Comparing nanobody variants against a yeast reductase

The target was 2,5-diamino-6-ribosylamino-4(3H)-pyrimidinone 5'-phosphate reductase, a riboflavin biosynthesis enzyme from Saccharomycetales yeasts. The site was a patch of loops bordered by helices and strands, and the binder was a 122-residue nanobody.

Target sequence: MSTLVPLRDDLVPFLEPHLPRPLNKSKGLPFVTLTYAQSLDSMISAGKGKQTVISHLETKTMTHYLRSKHDGILVGAGTVVADDPGLNCRYKPEGDGVLSTPRPIVLDPRFRWNLTKESRVIKTATDGTGLAPWIIVNKGIRDQNREKVRMVESIGGKIIEIDNELSDNKQFQWSQVFTTLYSLGLGSIMVEGGATVINSLLEQPDLVDSVIITIGPVFLGNQGVQVSPNSTVALQNVSWWRGIQDSVLAGQLKK

Starting nanobody: EVQLVESGGGLVQPGRSLTLSCAASGFIVSQTITGWYRQAPGKQRELVAAIRLTSAYYADSVKGRFTISRDNAKNSIYLQMNSLRPEDTALYYCALSVGTYNTVSLEDVTYWGQGTQVTVSS

Modelled complex:
């Protein structure tokens, strides 16, 4: 059973000011939403590599609603290795609107994700309930992984090489990632994790247009995977929503 | 390299039918929003019909008369045009959009075909 509970009526006007708009078109950049669920002690999982459910049913529906409003959904390799997520949208609007689901995007510099036909994202692409992934890798990785490249591209995915020689930590520059995705036709990107991705983007107020954080009523403890940027980061234009269990914060990074 | 090749246009009498075809290469049509736009002389290009996953959209002016479909094995989309009218006369373009949200805007089309002419007259 993968049926979502109905979207709360009061979430629509709460989210509306934070949904994608073509603000960065002249710069060749997509609208970027950074969103994630965390515990009271700022953890996104109970431990490294552990799949942890924080969101309540109503904020799970909110997450799928947000996915329906974005062209792409982006996560790091650690997330797909740990969770085997579908990265699709199960929110179904009323009426004859075109069903919308985002393009899965995975940052995987060394292409360590062991994709198979049993991976959930491959299954959803094959059965038509989701899109095949675009995987961002280091220059040269395609030639080293010809079988996986062929499998992904045969169902409509892409293996995108980006030169990251400018980073000593082998991290892609976010501006390069986002301009590449925009040039390939994606006007809005929803970024969901993991911690390394979240921490680095929290320090990018010029690239992140909306921040939407779900806070669950749980402490996950100091063995968890923490979200904490290196410097003080403040938000502006903030609004708060309170559900049955979870709270949601929406706003913009203060420049 | 993405290519979109339209066929099936022609001269036809009012009330008759035509089927337009679009064969795509370089991209898998089930992985995009694909559809048909048309441009009549002196008018702006407008969306006629689009298909993504299992859903289809139609402009009000063609709803009930036109049907879009997709054949994944042939990587092709089709436009069945019934009960044609003189105002359906236009150059019809196959189009592909990579983005998955708000797909009816001309600005969001990523690739265009060359077009196939449909002329409806007695």

Numbering runs sequentially along each chain, without an antibody scheme. Every structure and binding outcome here was computed, and none was measured. Each mutant carried one swap in the incumbent, the best design up to that point.

The mutant with tyrosine in place of Thr32, in CDR1, showed improved predicted binding. Threonine had made no steady contact, whereas tyrosine grazed the target's Arg103, Gly156 and Lys158. Elsewhere, binder Arg52 gained a hydrogen bond to the target backbone and binder Phe27 left target Lys158. Extra reach may have helped, though such light contacts explained little. This mutant became the incumbent.

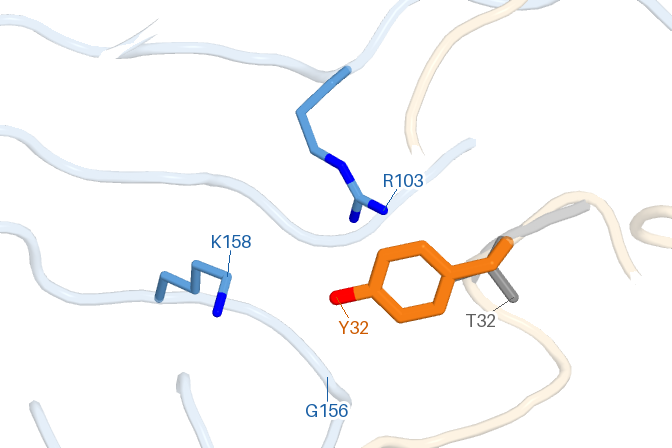
Tyrosine (orange) in place of Thr32 (gray), with target Arg103, Gly156 and Lys158 in blue. Here and below, any dashes link polar atoms that lie close in one sampled model; a bond that most other predictions lack is treated as absent in the text.

With threonine in place of Tyr101, in CDR3, the nanobody was predicted to be a tighter partner. Tyrosine had only brushed target Asp71 in the incumbent. Threonine hydrogen-bonded to it through both backbone and side chain, and rested against target Lys69 and His70. A hydroxyl on a short side chain apparently suited that aspartate, and the swap was kept.

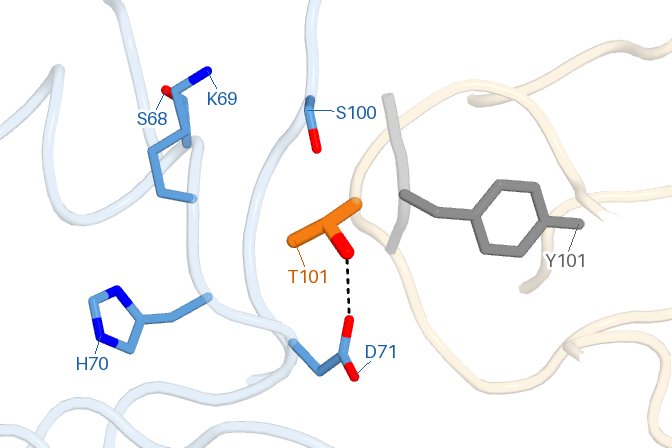
Threonine in place of Tyr101, with target Lys69, His70 and Asp71.

Methionine in place of Val98, in CDR3, seemed unfavorable to modelled binding. Valine had nestled against the target's Trp134, Gly185 and Leu186, of which methionine retained only Gly185. Binder Thr100 also lost its hydrogen bond to target His70. A compact, branched side chain probably fitted this patch better than a long, flexible one, and valine stayed.

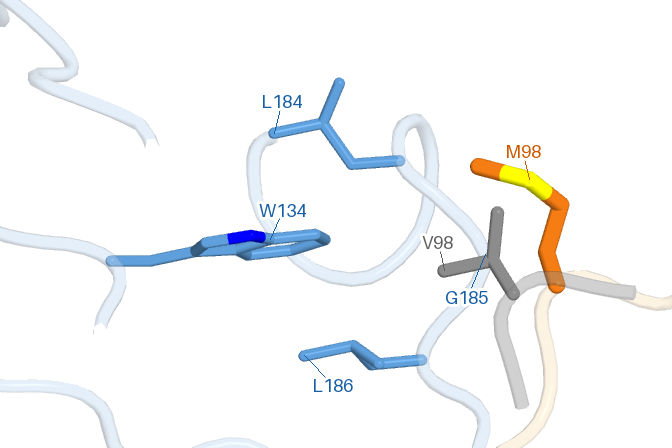
Methionine in place of Val98, with target Trp134, Gly185 and Leu186.

The mutant carrying phenylalanine in place of Arg52, in CDR2, showed stronger computed binding. Arginine had skimmed the target loop from Val98 to Ser100. The ring instead lay against target Thr101 and Leu131, while binder Leu53 gained contact with target Leu99. This largely nonpolar surface seemed to prefer a ring to a charge, and the mutant took over as incumbent.

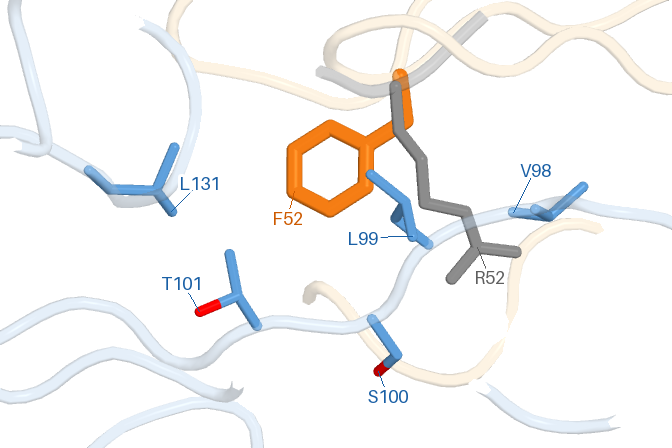
Phenylalanine in place of Arg52, with target Val98, Leu99, Ser100, Thr101 and Leu131.

Asparagine in place of Gln31, in CDR1, made for a far looser predicted partner and was dropped. Both amides hydrogen-bonded to target Arg103 and the backbone of target Ala132, and asparagine added a bond to the backbone of target Ile155. However, the shorter side chain gave up glutamine's packing against target Leu131 and Ala132, which suggested that length mattered as well as hydrogen bonding.

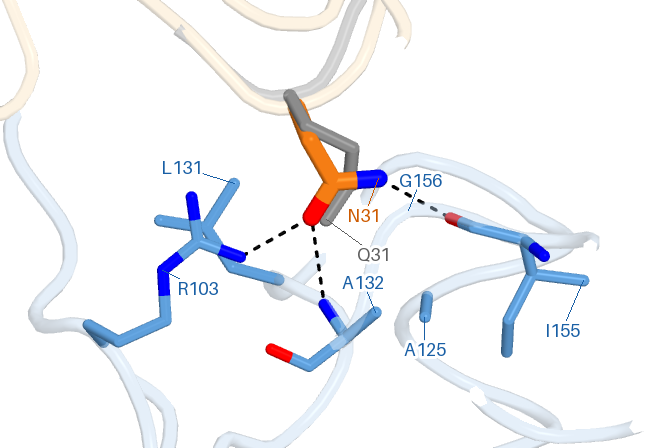
Asparagine in place of Gln31, with target Arg103, Leu131, Ala132 and Ile155.

Tyrosine in place of Thr101, restoring the starting CDR3 residue, appeared unfavorable to predicted binding. This time tyrosine matched threonine's contacts with target Lys69 and His70 and its backbone bond to target Asp71. It lacked the side-chain bond to that aspartate, pointing to this bond as threonine's likely advantage. The incumbent stood.

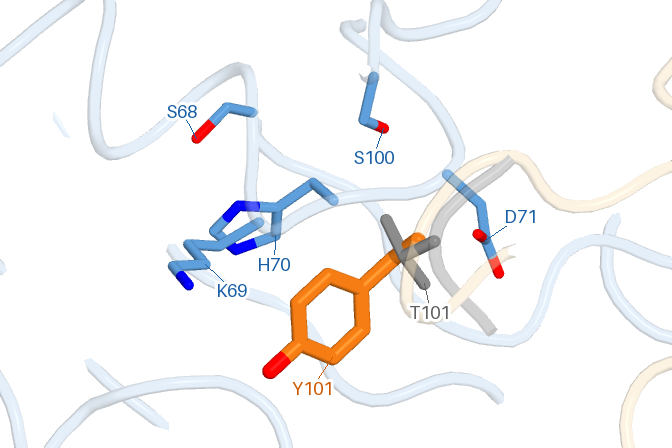
Tyrosine in place of Thr101, with target Lys69, His70 and Asp71.

The mutant with aspartate in place of Tyr32 showed greatly reduced modelled binding. Aspartate traded tyrosine's light contacts for a salt bridge to target Arg103, but binder Val98 came away from target Trp134 and Gly185. The charge pair probably could not repay the lost packing and the cost of stripping water from a carboxylate. Tyrosine remained.

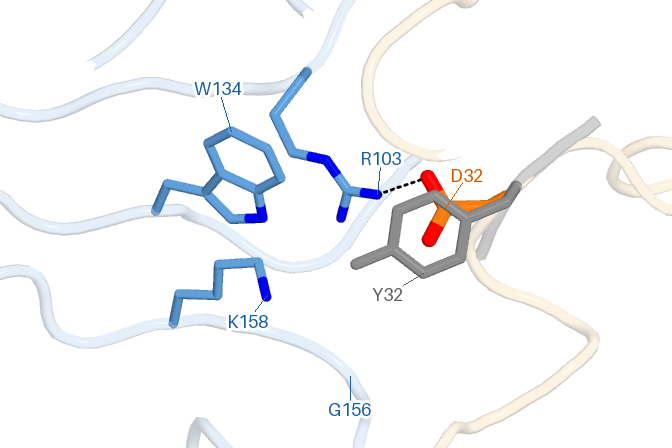
Aspartate in place of Tyr32, with target Arg103, Trp134, Gly156 and Lys158.

Given leucine in place of Thr100, in CDR3, the nanobody was expected to be a much looser partner. Threonine's hydroxyl had bonded to the backbone of target His70 and Thr101, and its own backbone to target Asp71 and Ser100. Leucine preserved only the link to Asp71. A bulky hydrocarbon seemed poorly matched to this polar spot, and it was not kept.

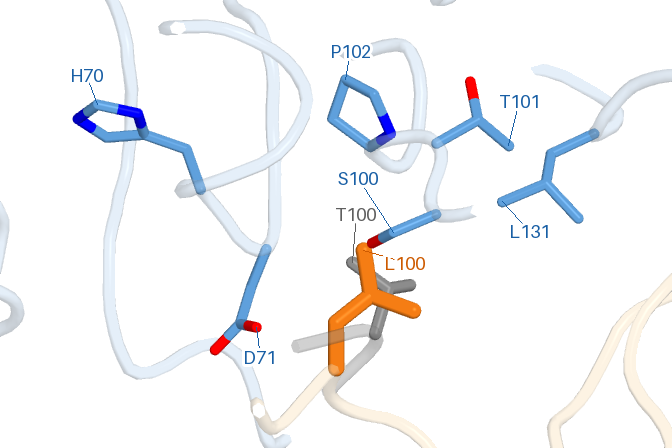
Leucine in place of Thr100, with target His70, Asp71, Ser100 and Thr101.

Asparagine in place of Thr100 looked unfavorable to computed binding. It preserved threonine's backbone bonds, and its amide reached the backbone of target Asp71 and Thr101, but not His70. Polarity alone was apparently no substitute for the placement of threonine's hydroxyl, so the incumbent held.

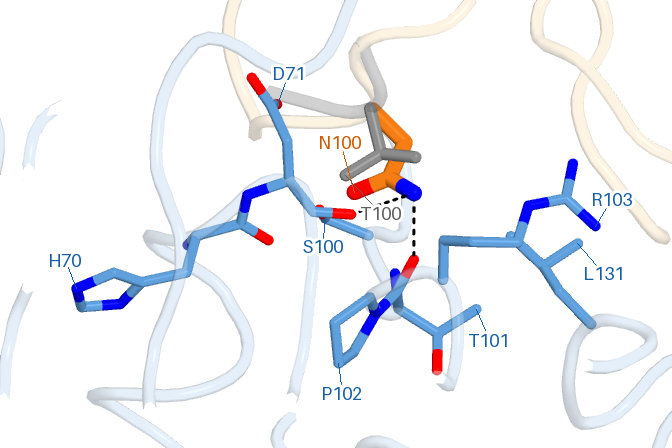
Asparagine in place of Thr100, with target His70, Asp71, Ser100 and Thr101.

The mutant bearing histidine in place of Gly99, in CDR3, showed reduced predicted binding. Histidine leaned on target Asp71 and hydrogen-bonded to it, but glycine's backbone-to-backbone bond with target Gly185 disappeared, as did binder Val98's contact with target Trp134. Having no side chain may have let the loop approach more closely. Glycine was retained.

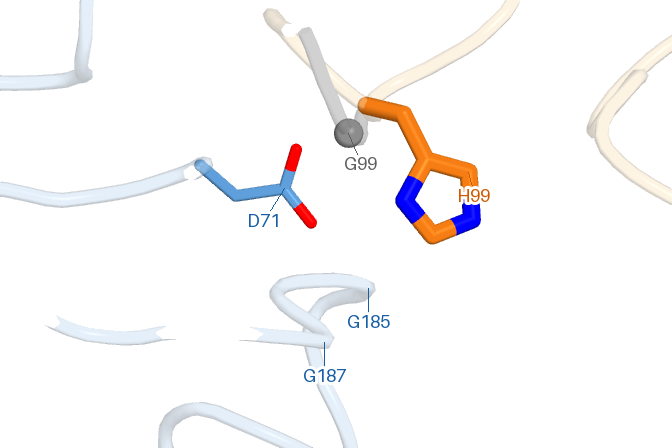
Histidine in place of Gly99, with target Asp71, Gly185 and Gly187.

Putting valine in place of Leu53, in CDR2, gave the target a looser partner in the prediction. Leucine had lain against target Leu99 and Thr101, while valine met target Thr129 instead. Valine was perhaps too short to reach the same surface, and the swap was set aside.

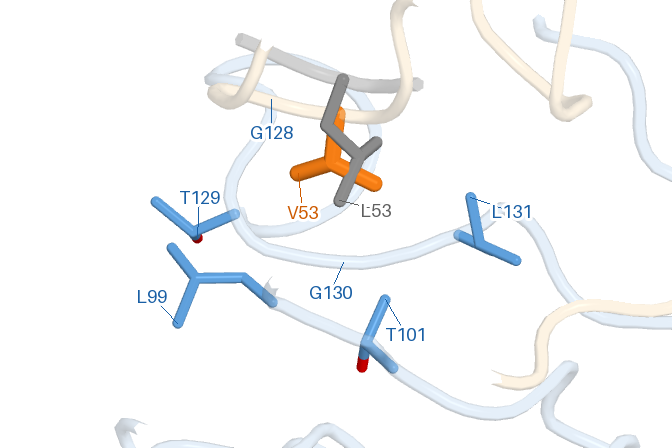
Valine in place of Leu53, with target Leu99, Thr101 and Thr129.

Alanine in place of Thr100 seemed to hurt modelled binding. The bonds from its backbone survived, but those from the hydroxyl to target His70 and Thr101 were gone. Since alanine added no bulk, the hydroxyl itself probably mattered, and leucine's larger penalty may have reflected crowding as well. Threonine stayed.

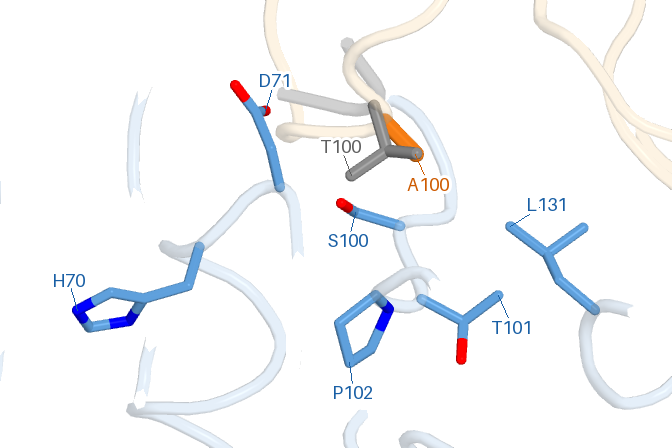
Alanine in place of Thr100, with target His70, Asp71, Ser100 and Thr101.

The mutant with leucine in place of Phe52 showed weaker computed binding and went no further. Leucine touched target Leu99 and Thr101 but missed target Leu131, which the ring had reached. Binder Leu53 shifted from Leu99 toward Leu131, and binder Thr100 lost its bond to target His70. Being nonpolar was apparently not enough without the ring's size and shape.

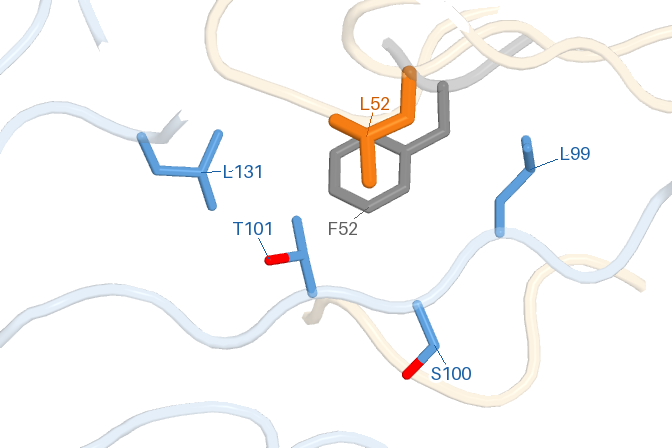
Leucine in place of Phe52, with target Leu99, Thr101 and Leu131.

With threonine in place of Phe52, the nanobody was predicted to hold the target more loosely. The small side chain made only glancing contact with target Val98 and Leu99, giving up the packing against target Thr101 and Leu131. Binder Leu53 again moved toward Leu131, seemingly without making up the difference. Phenylalanine remained.

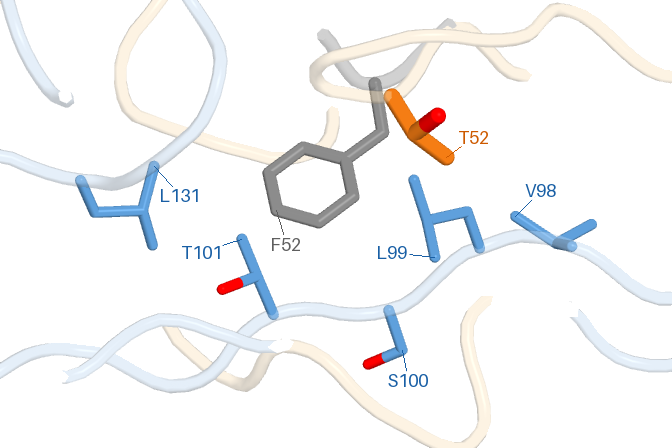
Threonine in place of Phe52, with target Val98, Leu99, Thr101 and Leu131.

Serine in place of Glu107, in CDR3, appeared to matter little for predicted binding. Glutamate had formed a salt bridge with target Lys25, and serine found no lasting contact. That bridge may have been worth little because water competes well for charged groups. The incumbent was unchanged.

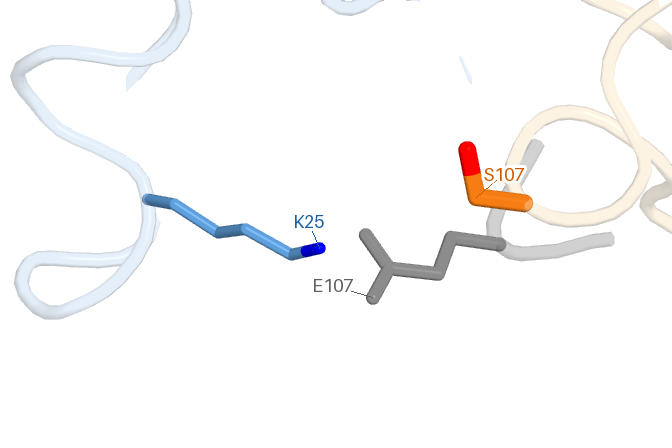
Serine in place of Glu107, with target Lys25.

The best design overall combined tyrosine in place of Thr32, phenylalanine in place of Arg52 and threonine in place of Tyr101. It ranked far above the start in predicted binding, and its interface was modelled with confidence.

Final nanobody: EVQLVESGGGLVQPGRSLTLSCAASGFIVSQYITGWYRQAPGKQRELVAAIFLTSAYYADSVKGRFTISRDNAKNSIYLQMNSLRPEDTALYYCALSVGTTNTVSLEDVTYWGQGTQVTVSS

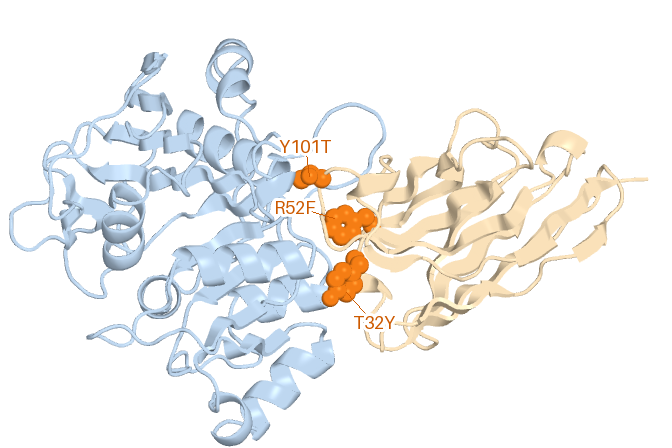
The final complex, with the target pale blue, the nanobody pale orange and its Tyr32, Phe52 and Thr101 side chains as orange spheres.

Against this target, the predictions favored compact residues in the binder's CDR3: threonines at 100 and 101 to hydrogen-bond around target His70 and Asp71, glycine at 99 to meet the target backbone, and valine at 98 against target Trp134. In CDR2 they favored nonpolar reach, with phenylalanine at 52 and leucine at 53 covering target Leu99, Thr101 and Leu131. In CDR1 they preferred glutamine at 31, long enough to both bond and pack, and tyrosine at 32. The swaps most to be avoided were leucine at 100, the shorter amide at 31 and aspartate at 32. Close fit and well-placed hydrogen bonds seemed to count for more than salt bridges.